Target, the mycobacterial lipoprotein LpqH: MRFRPSALAVAAAAVVSGCGLTGSTPTEPSAQSGEVTVDGTTVETQSVECTRQEWTLLIDASAKPGRAEVFLELGGAQPIVRTVNIQNINDLNGVAGGDNGKAEATNDGSIYTISGTVVGSDPGNPGQSRTMPFEIKAPC

Starting design, a 64-residue minibinder: NSQLKIILKIIKFIQRIIQQFMQAQANGKLNTEETRKILRELMKKYRFLIRKYRKLQEQERQQQ

Backbone model:
């Protein structure tokens, strides 16, 4: 049985000296990029802007060209997707709202995932409507 | 005033959504009854936000 009080000094020094105080925390909100997938094609968004007022959350994900816009109502057990508007993502446009398309949202603490189907048209066939699967990953 | 800016941003966002649904419906792509329902809900939200915006804008003017 070896009991040496000298061995206990090791643990405290390593933790405290690891605190490199730069006078600030790494607190910068990342302009994290998101992703938009429409009809099997994924684009990275250059910016995601989330605007909240009371129980309303708007997500605006910009891809240059194109954007995805989501209107959410909060306050229940899960977010409720009111509308999805996909504009010119890989030349595709589509909307979801009411029973036009379907959309659900989840949030894992940092990223909203909005997925389902949108109704729109293919630019190659502008007279025909399409229902297209979509997914939006938006860091908020 | 940052609250006025936030509300105005939401109003413009909802206007874009309304326009996209109207365009998609005019192109024959959406169910007419379901589109009327979502447009009614969006217009209700729009009118509420417009009233809130006007009230806050008037309060700001009276504080000069």
């Amino acid at each position: 049985m070896r009991f040496r009080p000298s061995a206990l000094a090791v643990a405290a020094a390593a933790v405290v000296s690891g605190c490199g105080l730069t006078g600030s925390t790494p607190t910068e909100p990342s302009a994290q990029s998101g992703e938009v997938t429409v009809d099997g094609t994924t684009v990275e968004t250059q910016s995601v802007e989330c605007t909240r007022q009371e129980w309303t959350l708007l997500i605006d994900a910009s891809a240059k060209p194109g954007r995805a816009e989501v209107f959410l109502e909060l306050g229940g057990a899960q977010p409720i997707v009111r509308t999805v508007n996909i504009q010119n993502i890989n030349d595709l446009n589509g909307v979801a709202g009411g029973d036009n398309g379907k959309a659900e949202a989840t949030n894992d603490g940092s990223i909203y995932t909005i997925s389902g189907t949108v109704v729109g048209s293919d630019p190659g066939n502008p007279g025909q409507s399409r229902t297209m699967p979509f997914e939006i990953k938006a860091p908020c | 005033n940052s609250q006025l800016k936030i509300i105005l941003k939401i109003i413009k966002f909802i206007q874009r959504i309304i326009q996209q649904f109207m365009q998609a419906q005019a192109n024959g792509k959406l169910n007419t009854e379901e589109t009327r329902k979502i447009l009614r809900e969006l217009m209700k939200k729009y009118r509420f936000l417009i009233r809130k915006y006007r009230k806050l804008q008037e309060q700001e003017r009276q504080q000069q």

The site was a face of the target's β-sheet, running from Glu49 and Gln53 across Leu58, Phe71 and Thr83 to Val95, together with the Gly97–Asn100 loop and the region around Val119. The binder covered it with two helices and their connecting loop. All structures and changes in binding were computed, not measured. Each trial was compared with the template, meaning the best design up to that point.

## Trial 1: K9Y

In our computational screen, K9Y was predicted to weaken binding greatly. Lys9, in the binder's first helix, had formed a salt bridge with target Glu49 and rested against Thr51. Tyrosine kept the Thr51 contact but had no charge to pair with Glu49, a likely reason for the loss. The change was discarded.

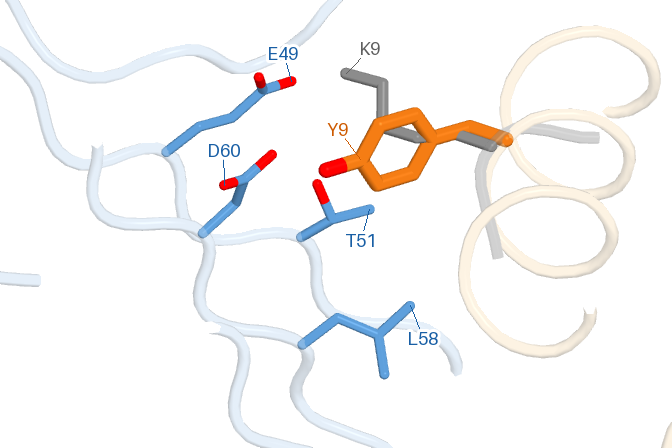
K9Y near target Glu49, Thr51, Leu58 and Asp60, with the old side chain in gray, the new one in orange and target residues in blue. The close-ups each come from a single predicted structure, whose polar contacts are dashed; the description keeps to bonds found in a majority of the models.

## Trial 2: K9E/L30A/E34L

K9E/L30A/E34L pushed predicted binding sharply downward and was discarded. The variant could not be placed reliably on the target. Glutamate at position 9 could repel target Glu49, and alanine would fill less of the space Leu30 had occupied against target Val95, Asn100 and Val119. Either may have outweighed any benefit of removing binder Glu34 from the like-charged target Asp99.

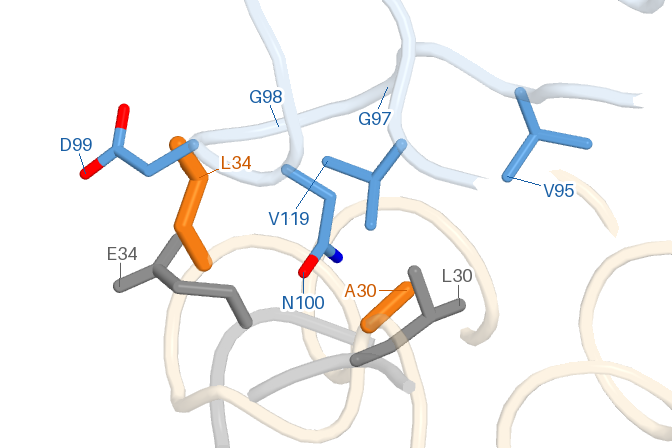
L30A/E34L, laid onto the template's pose, near target Val95, Asp99, Asn100 and Val119.

## Trial 3: N27Q

Here N27Q was examined, and predicted binding was enhanced by it. Neither residue, at the end of the binder's first helix, touched the target consistently, and binder Ile38 lost its contact with target Gly97. The contacts did not explain the gain, although glutamine generally suits a helix better than asparagine. The variant became the template.

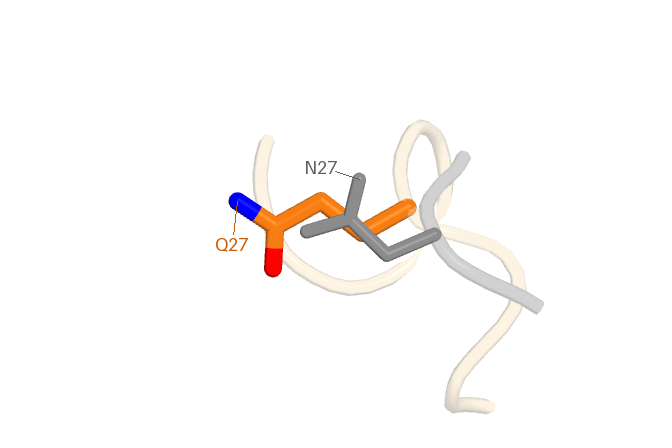
N27Q, with no target residue close enough to be drawn.

## Trial 4: I14F

Following I14F, predicted binding was essentially unaltered. Ile14, in the binder's first helix, had lain against target Phe71, and phenylalanine reached Leu58 as well. However, binder Ile17 lost contact with Phe71, and binder Lys45 lost its hydrogen bond to target Thr56. The larger ring seemed to gain at its neighbors' expense and was not kept.

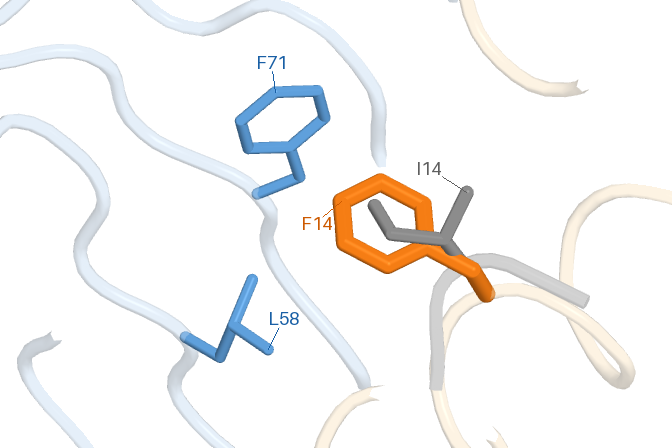
I14F beside target Leu58 and Phe71.

## Trial 5: I38L

In the screen, I38L was predicted to strengthen binding. Ile38, in the binder's second helix, had touched only target Thr83, whereas leucine also reached Gly97 and Gly98, although binder Leu42 lost contact with Thr83. Leucine branches farther from the backbone, which may have suited the shallow surface of these glycines. It joined Gln27 in the template.

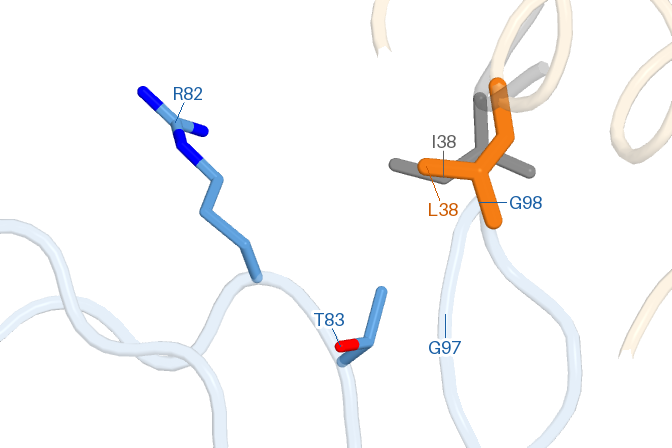
I38L near target Arg82, Thr83, Gly97 and Gly98.

## Trial 6: I14F

Repeated on the new template, I14F moved predicted binding little in either direction. Phenylalanine again added target Leu58 to the Phe71 contact, and binder Ile17 and Lys45 suffered the same losses as before. The salt bridge between binder Lys52 and target Glu54 also disappeared. Extra bulk again appeared merely to redistribute contacts, and Ile14 stayed.

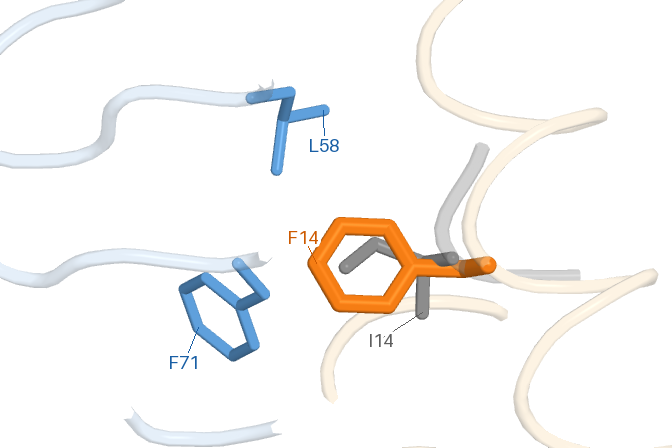
I14F on the Leu38 template, beside target Leu58 and Phe71.

## Trial 7: I17T

When I17T was examined, predicted binding was largely unaffected. Ile17, in the binder's first helix, had spanned target Phe71 and Thr83. The smaller threonine touched only Thr83, while binder Phe13 picked up a contact with Phe71, perhaps compensating. The template was retained.

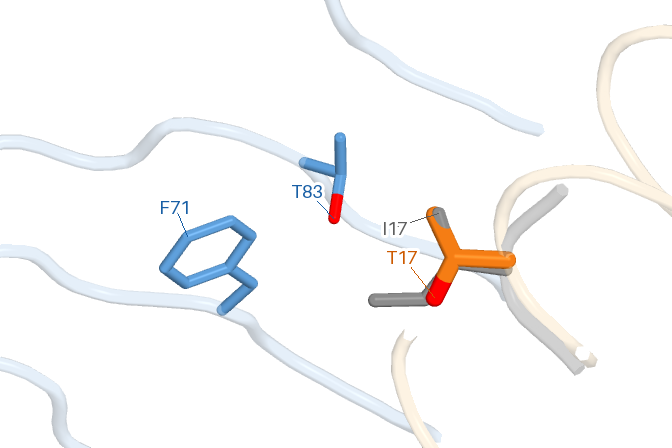
I17T beside target Phe71 and Thr83.

## Trial 8: I14Y/Q20N/K29L

Following I14Y/Q20N/K29L, predicted binding was greatly reduced. Tyr14 still met target Phe71, but the shorter Asn20 kept only Asn85 and no longer reached Gln87. In the binder's loop, Leu29 stayed against target Gly120 and Ser129 but lost the packing and hydrogen bond that lysine had made with Ser121. Binder Leu30 also lost target Val119. A loosened loop may have contributed, but no change was isolated, and none was kept.

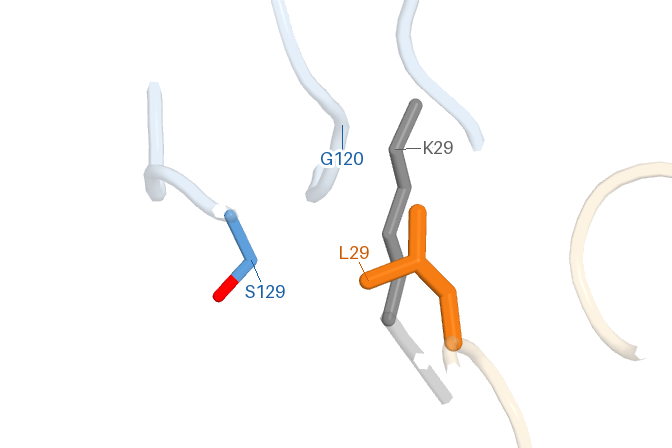
K29L near target Gly120 and Ser129, with the old binder laid onto the new pose.

## Trial 9: I17V/F21Y/L38F

The screen predicted that I17V/F21Y/L38F would weaken binding severely. Phe21, in the binder's first helix, had nestled against target Thr83, Val95, Ala96 and Gly97. Tyrosine hydrogen-bonded to the Gly97 backbone but packed only against Val95. Val17 exchanged target Phe71 for Asn85, and Phe38 kept leucine's partners. The hydroxyl may have pulled the ring from its seat, although the other changes could share responsibility. The set was discarded.

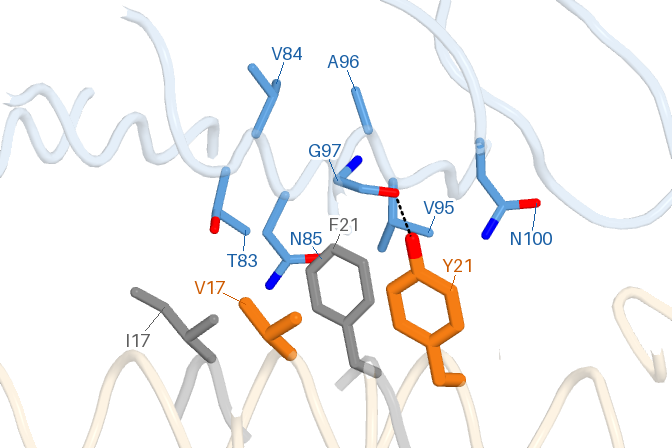
F21Y and I17V near target Thr83, Asn85, Val95, Ala96 and Gly97.

## Trial 10: I10M/F13L/K29V

I10M/F13L/K29V pushed predicted binding upward. In the binder's first helix, the long, flexible Met10 kept isoleucine's contacts with target Thr51, Gln53 and Leu58 and added Arg52 and Thr56. Leu13 kept target Leu58, Asp60 and Glu69 but gave up Ile59 and Val70. In the binder's loop, Val29 lost the hydrogen bond to target Ser121 but added Val119 and Gly127 to its packing partners.

Closer nonpolar fit at both ends of the site was a plausible explanation, though the contributions could not be separated. All three changes entered the template.

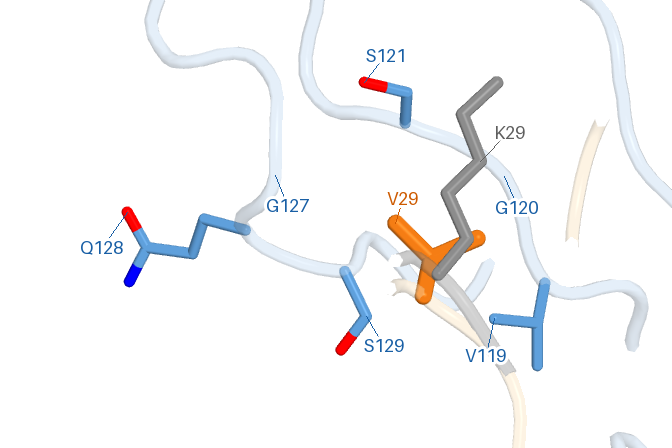
K29V among target Val119, Gly120, Ser121, Gly127 and Ser129.

## Trial 11: N31K/E34S/K45R

Here N31K/E34S/K45R was examined, and predicted binding was little affected. Binder Lys31 preserved the backbone hydrogen bond to target Asn100. Both it and Ser34 hydrogen-bonded to the backbone of target Asp99, and serine removed the like-charge pairing there. Arg45 kept the hydrogen bond to target Thr56 but lost Phe71. These exposed polar gains may have been worth little, or been offset. None was carried forward.

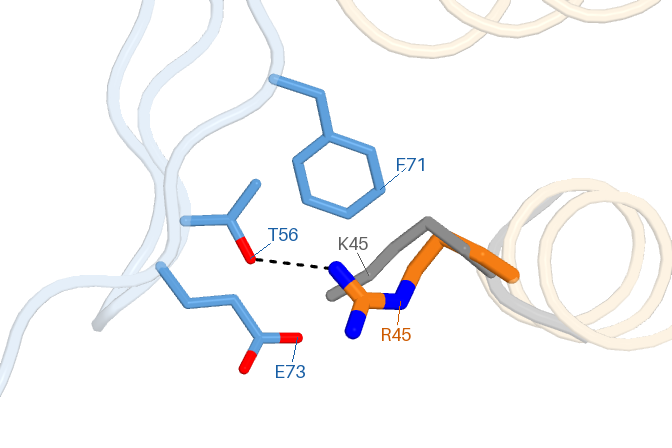
K45R near target Thr56, Phe71 and Glu73.

## Trial 12: K9R

Following K9R, predicted binding was about the same. Arginine preserved the salt bridge with target Glu49 and lay against Thr51. Set beside the tyrosine and glutamate variants, this suggested that positive charge mattered more at binder position 9 than exact shape. Lys9 stayed.

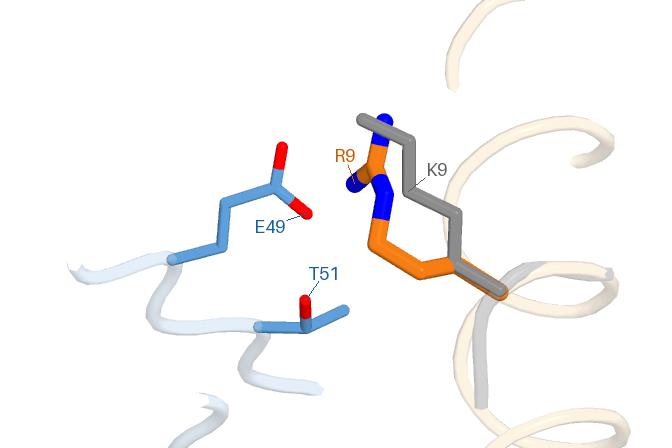
K9R beside target Glu49 and Thr51.

## Trial 13: L38T

In the screen, L38T was predicted to leave binding nearly unchanged. Threonine gave up leucine's packing against target Thr83 and Gly97 but hydrogen-bonded to the Gly98 backbone, and binder Lys45 gained a salt bridge with target Glu73. Polar interactions may have made up for the lost packing. Leu38 stayed.

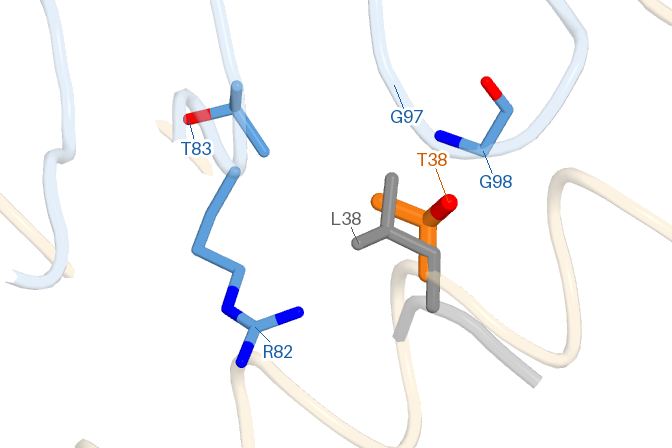
L38T near target Arg82, Thr83, Gly97 and Gly98.

## Trial 14: L13W/V29Q/L38N

L13W/V29Q/L38N drove predicted binding steeply downward. Trp13 added target Ile59, but nearby binder Arg16 lost its salt bridge with target Asp60. Gln29 hydrogen-bonded to target Ser121 while losing Val119, Gly127 and Ser129, and Asn38 exchanged target Thr83 for Gly98. Crowding in the first helix and reduced packing elsewhere could each have contributed. The set was discarded.

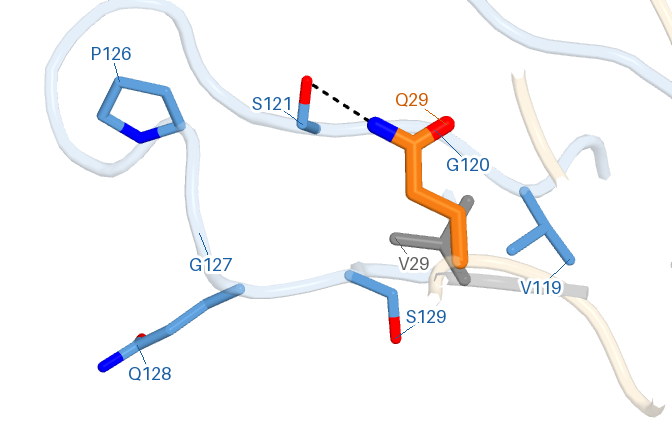
V29Q near target Val119, Gly120, Ser121, Gly127 and Ser129.

## Trial 15: L13I

When L13I was examined, predicted binding was essentially unaffected. Isoleucine kept leucine's contacts with target Leu58 and Asp60 but not with Glu69. Either medium-sized aliphatic side chain appeared adequate to cover this part of the sheet, and Leu13 stayed.

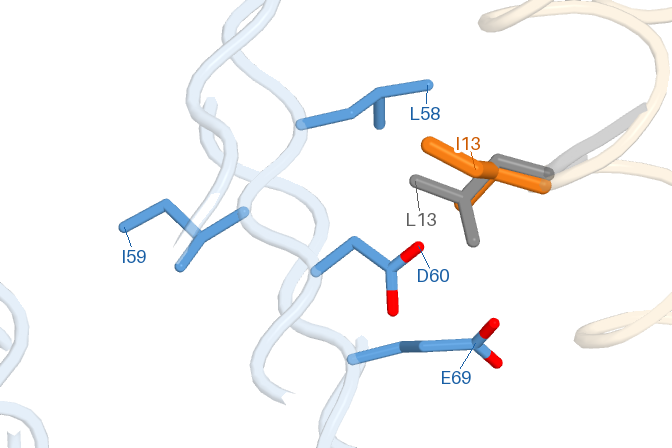
L13I near target Leu58, Ile59, Asp60 and Glu69.

## Trial 16: N31K

Following N31K alone, predicted binding was close to unaltered. As in trial 11, lysine in the binder's loop lay against target Asp99 and hydrogen-bonded to its backbone. The bond to target Asn100 came from the binder's main chain and persisted, which may explain why the side chain mattered little. Asn31 stayed.

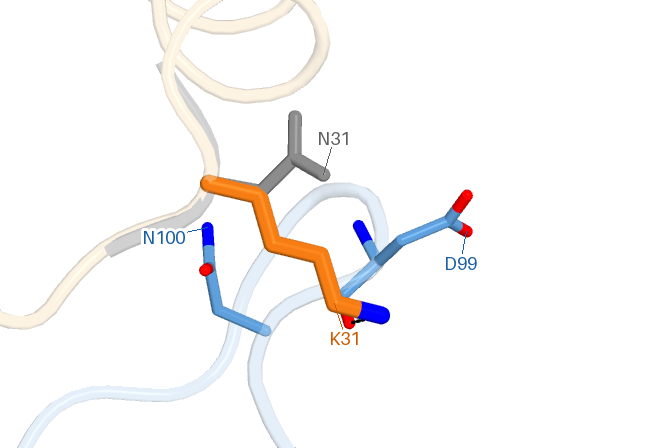
N31K beside target Asp99 and Asn100.

## Trial 17: Q3R/Q20M/L38K

The screen predicted that Q3R/Q20M/L38K would weaken binding greatly, and no dependable bound arrangement emerged. In the template, binder Gln3 had only grazed target Gln53, Gln20 had rested on Gln87, and Leu38 had covered Thr83 and Gly97. Lysine at position 38 may have been costly to bury, particularly near target Arg82, but it was not tested alone. The set was discarded.

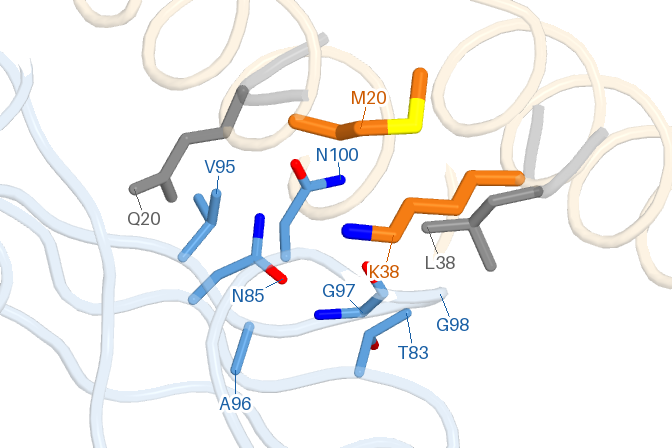
Q20M/L38K, laid onto the template's pose, near target Thr83, Asn85, Val95 and Gly97.

## Trial 18: E41Q

E41Q moved predicted binding neither clearly up nor down. Glu41, in the binder's second helix, had formed a salt bridge with target Arg82, whereas glutamine made no persistent contact. This pairing thus appeared dispensable, perhaps because it was exposed to water. Glu41 stayed.

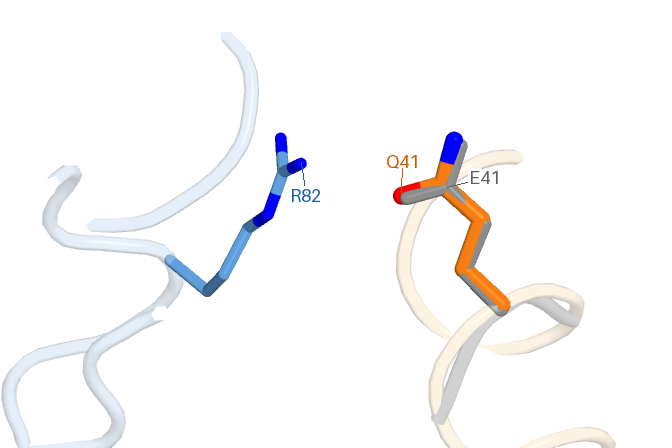
E41Q near target Arg82.

## Final design

The best design came from trial 10 and carried I10M/F13L/N27Q/K29V/I38L. It was predicted to bind far better than the starting design, with a confidently modelled interface.

Final sequence: NSQLKIILKMIKLIQRIIQQFMQAQAQGVLNTEETRKLLRELMKKYRFLIRKYRKLQEQERQQQ

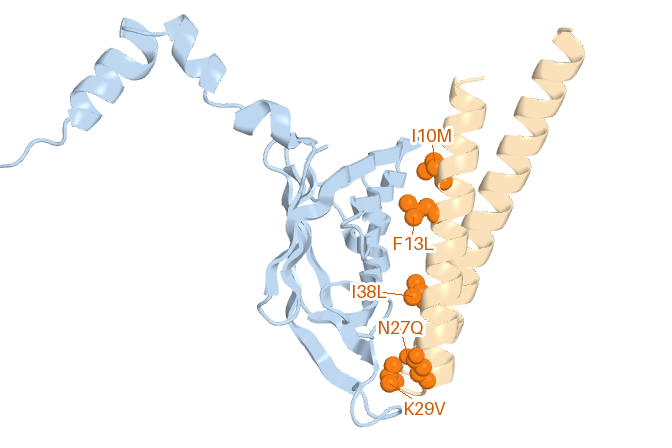
The final complex, with the target in pale blue, the binder in pale orange and side chains that differ from the start as orange spheres.

## What the predictions favored

The predictions favored a continuous nonpolar surface across the target's sheet. Binder Met10, Leu13 and Ile14 surrounded target Leu58, while binder Ile17, Phe21, Leu38 and Leu42 gathered around target Thr83, with Phe21 extending to Val95–Gly97. In the binder's loop, the compact Val29 and its neighbor Leu30 covered the target's Val119 region. Support for Met10, Leu13, Phe21, Val29 and Leu30 came from contacts and combined changes. Leu38 and Gln27 each improved predicted binding alone, the latter without steady target contact.

Among polar features, the predictions most clearly favored lysine or arginine at binder position 9, facing target Glu49. Binder Asn31 and Thr35 hydrogen-bonded to target Asn100, but the side chain at position 31 could vary, as could that at position 41. Phenylalanine at 14, isoleucine at 13 and threonine at 17 or 38 were tolerated without predicted gain.

The main thing to avoid was losing the positive charge at position 9. With less certainty, since they occurred only in combinations, the predictions also disfavored alanine at 30, tryptophan at 13, tyrosine at 21, leucine or glutamine at 29, and phenylalanine, asparagine or lysine at 38.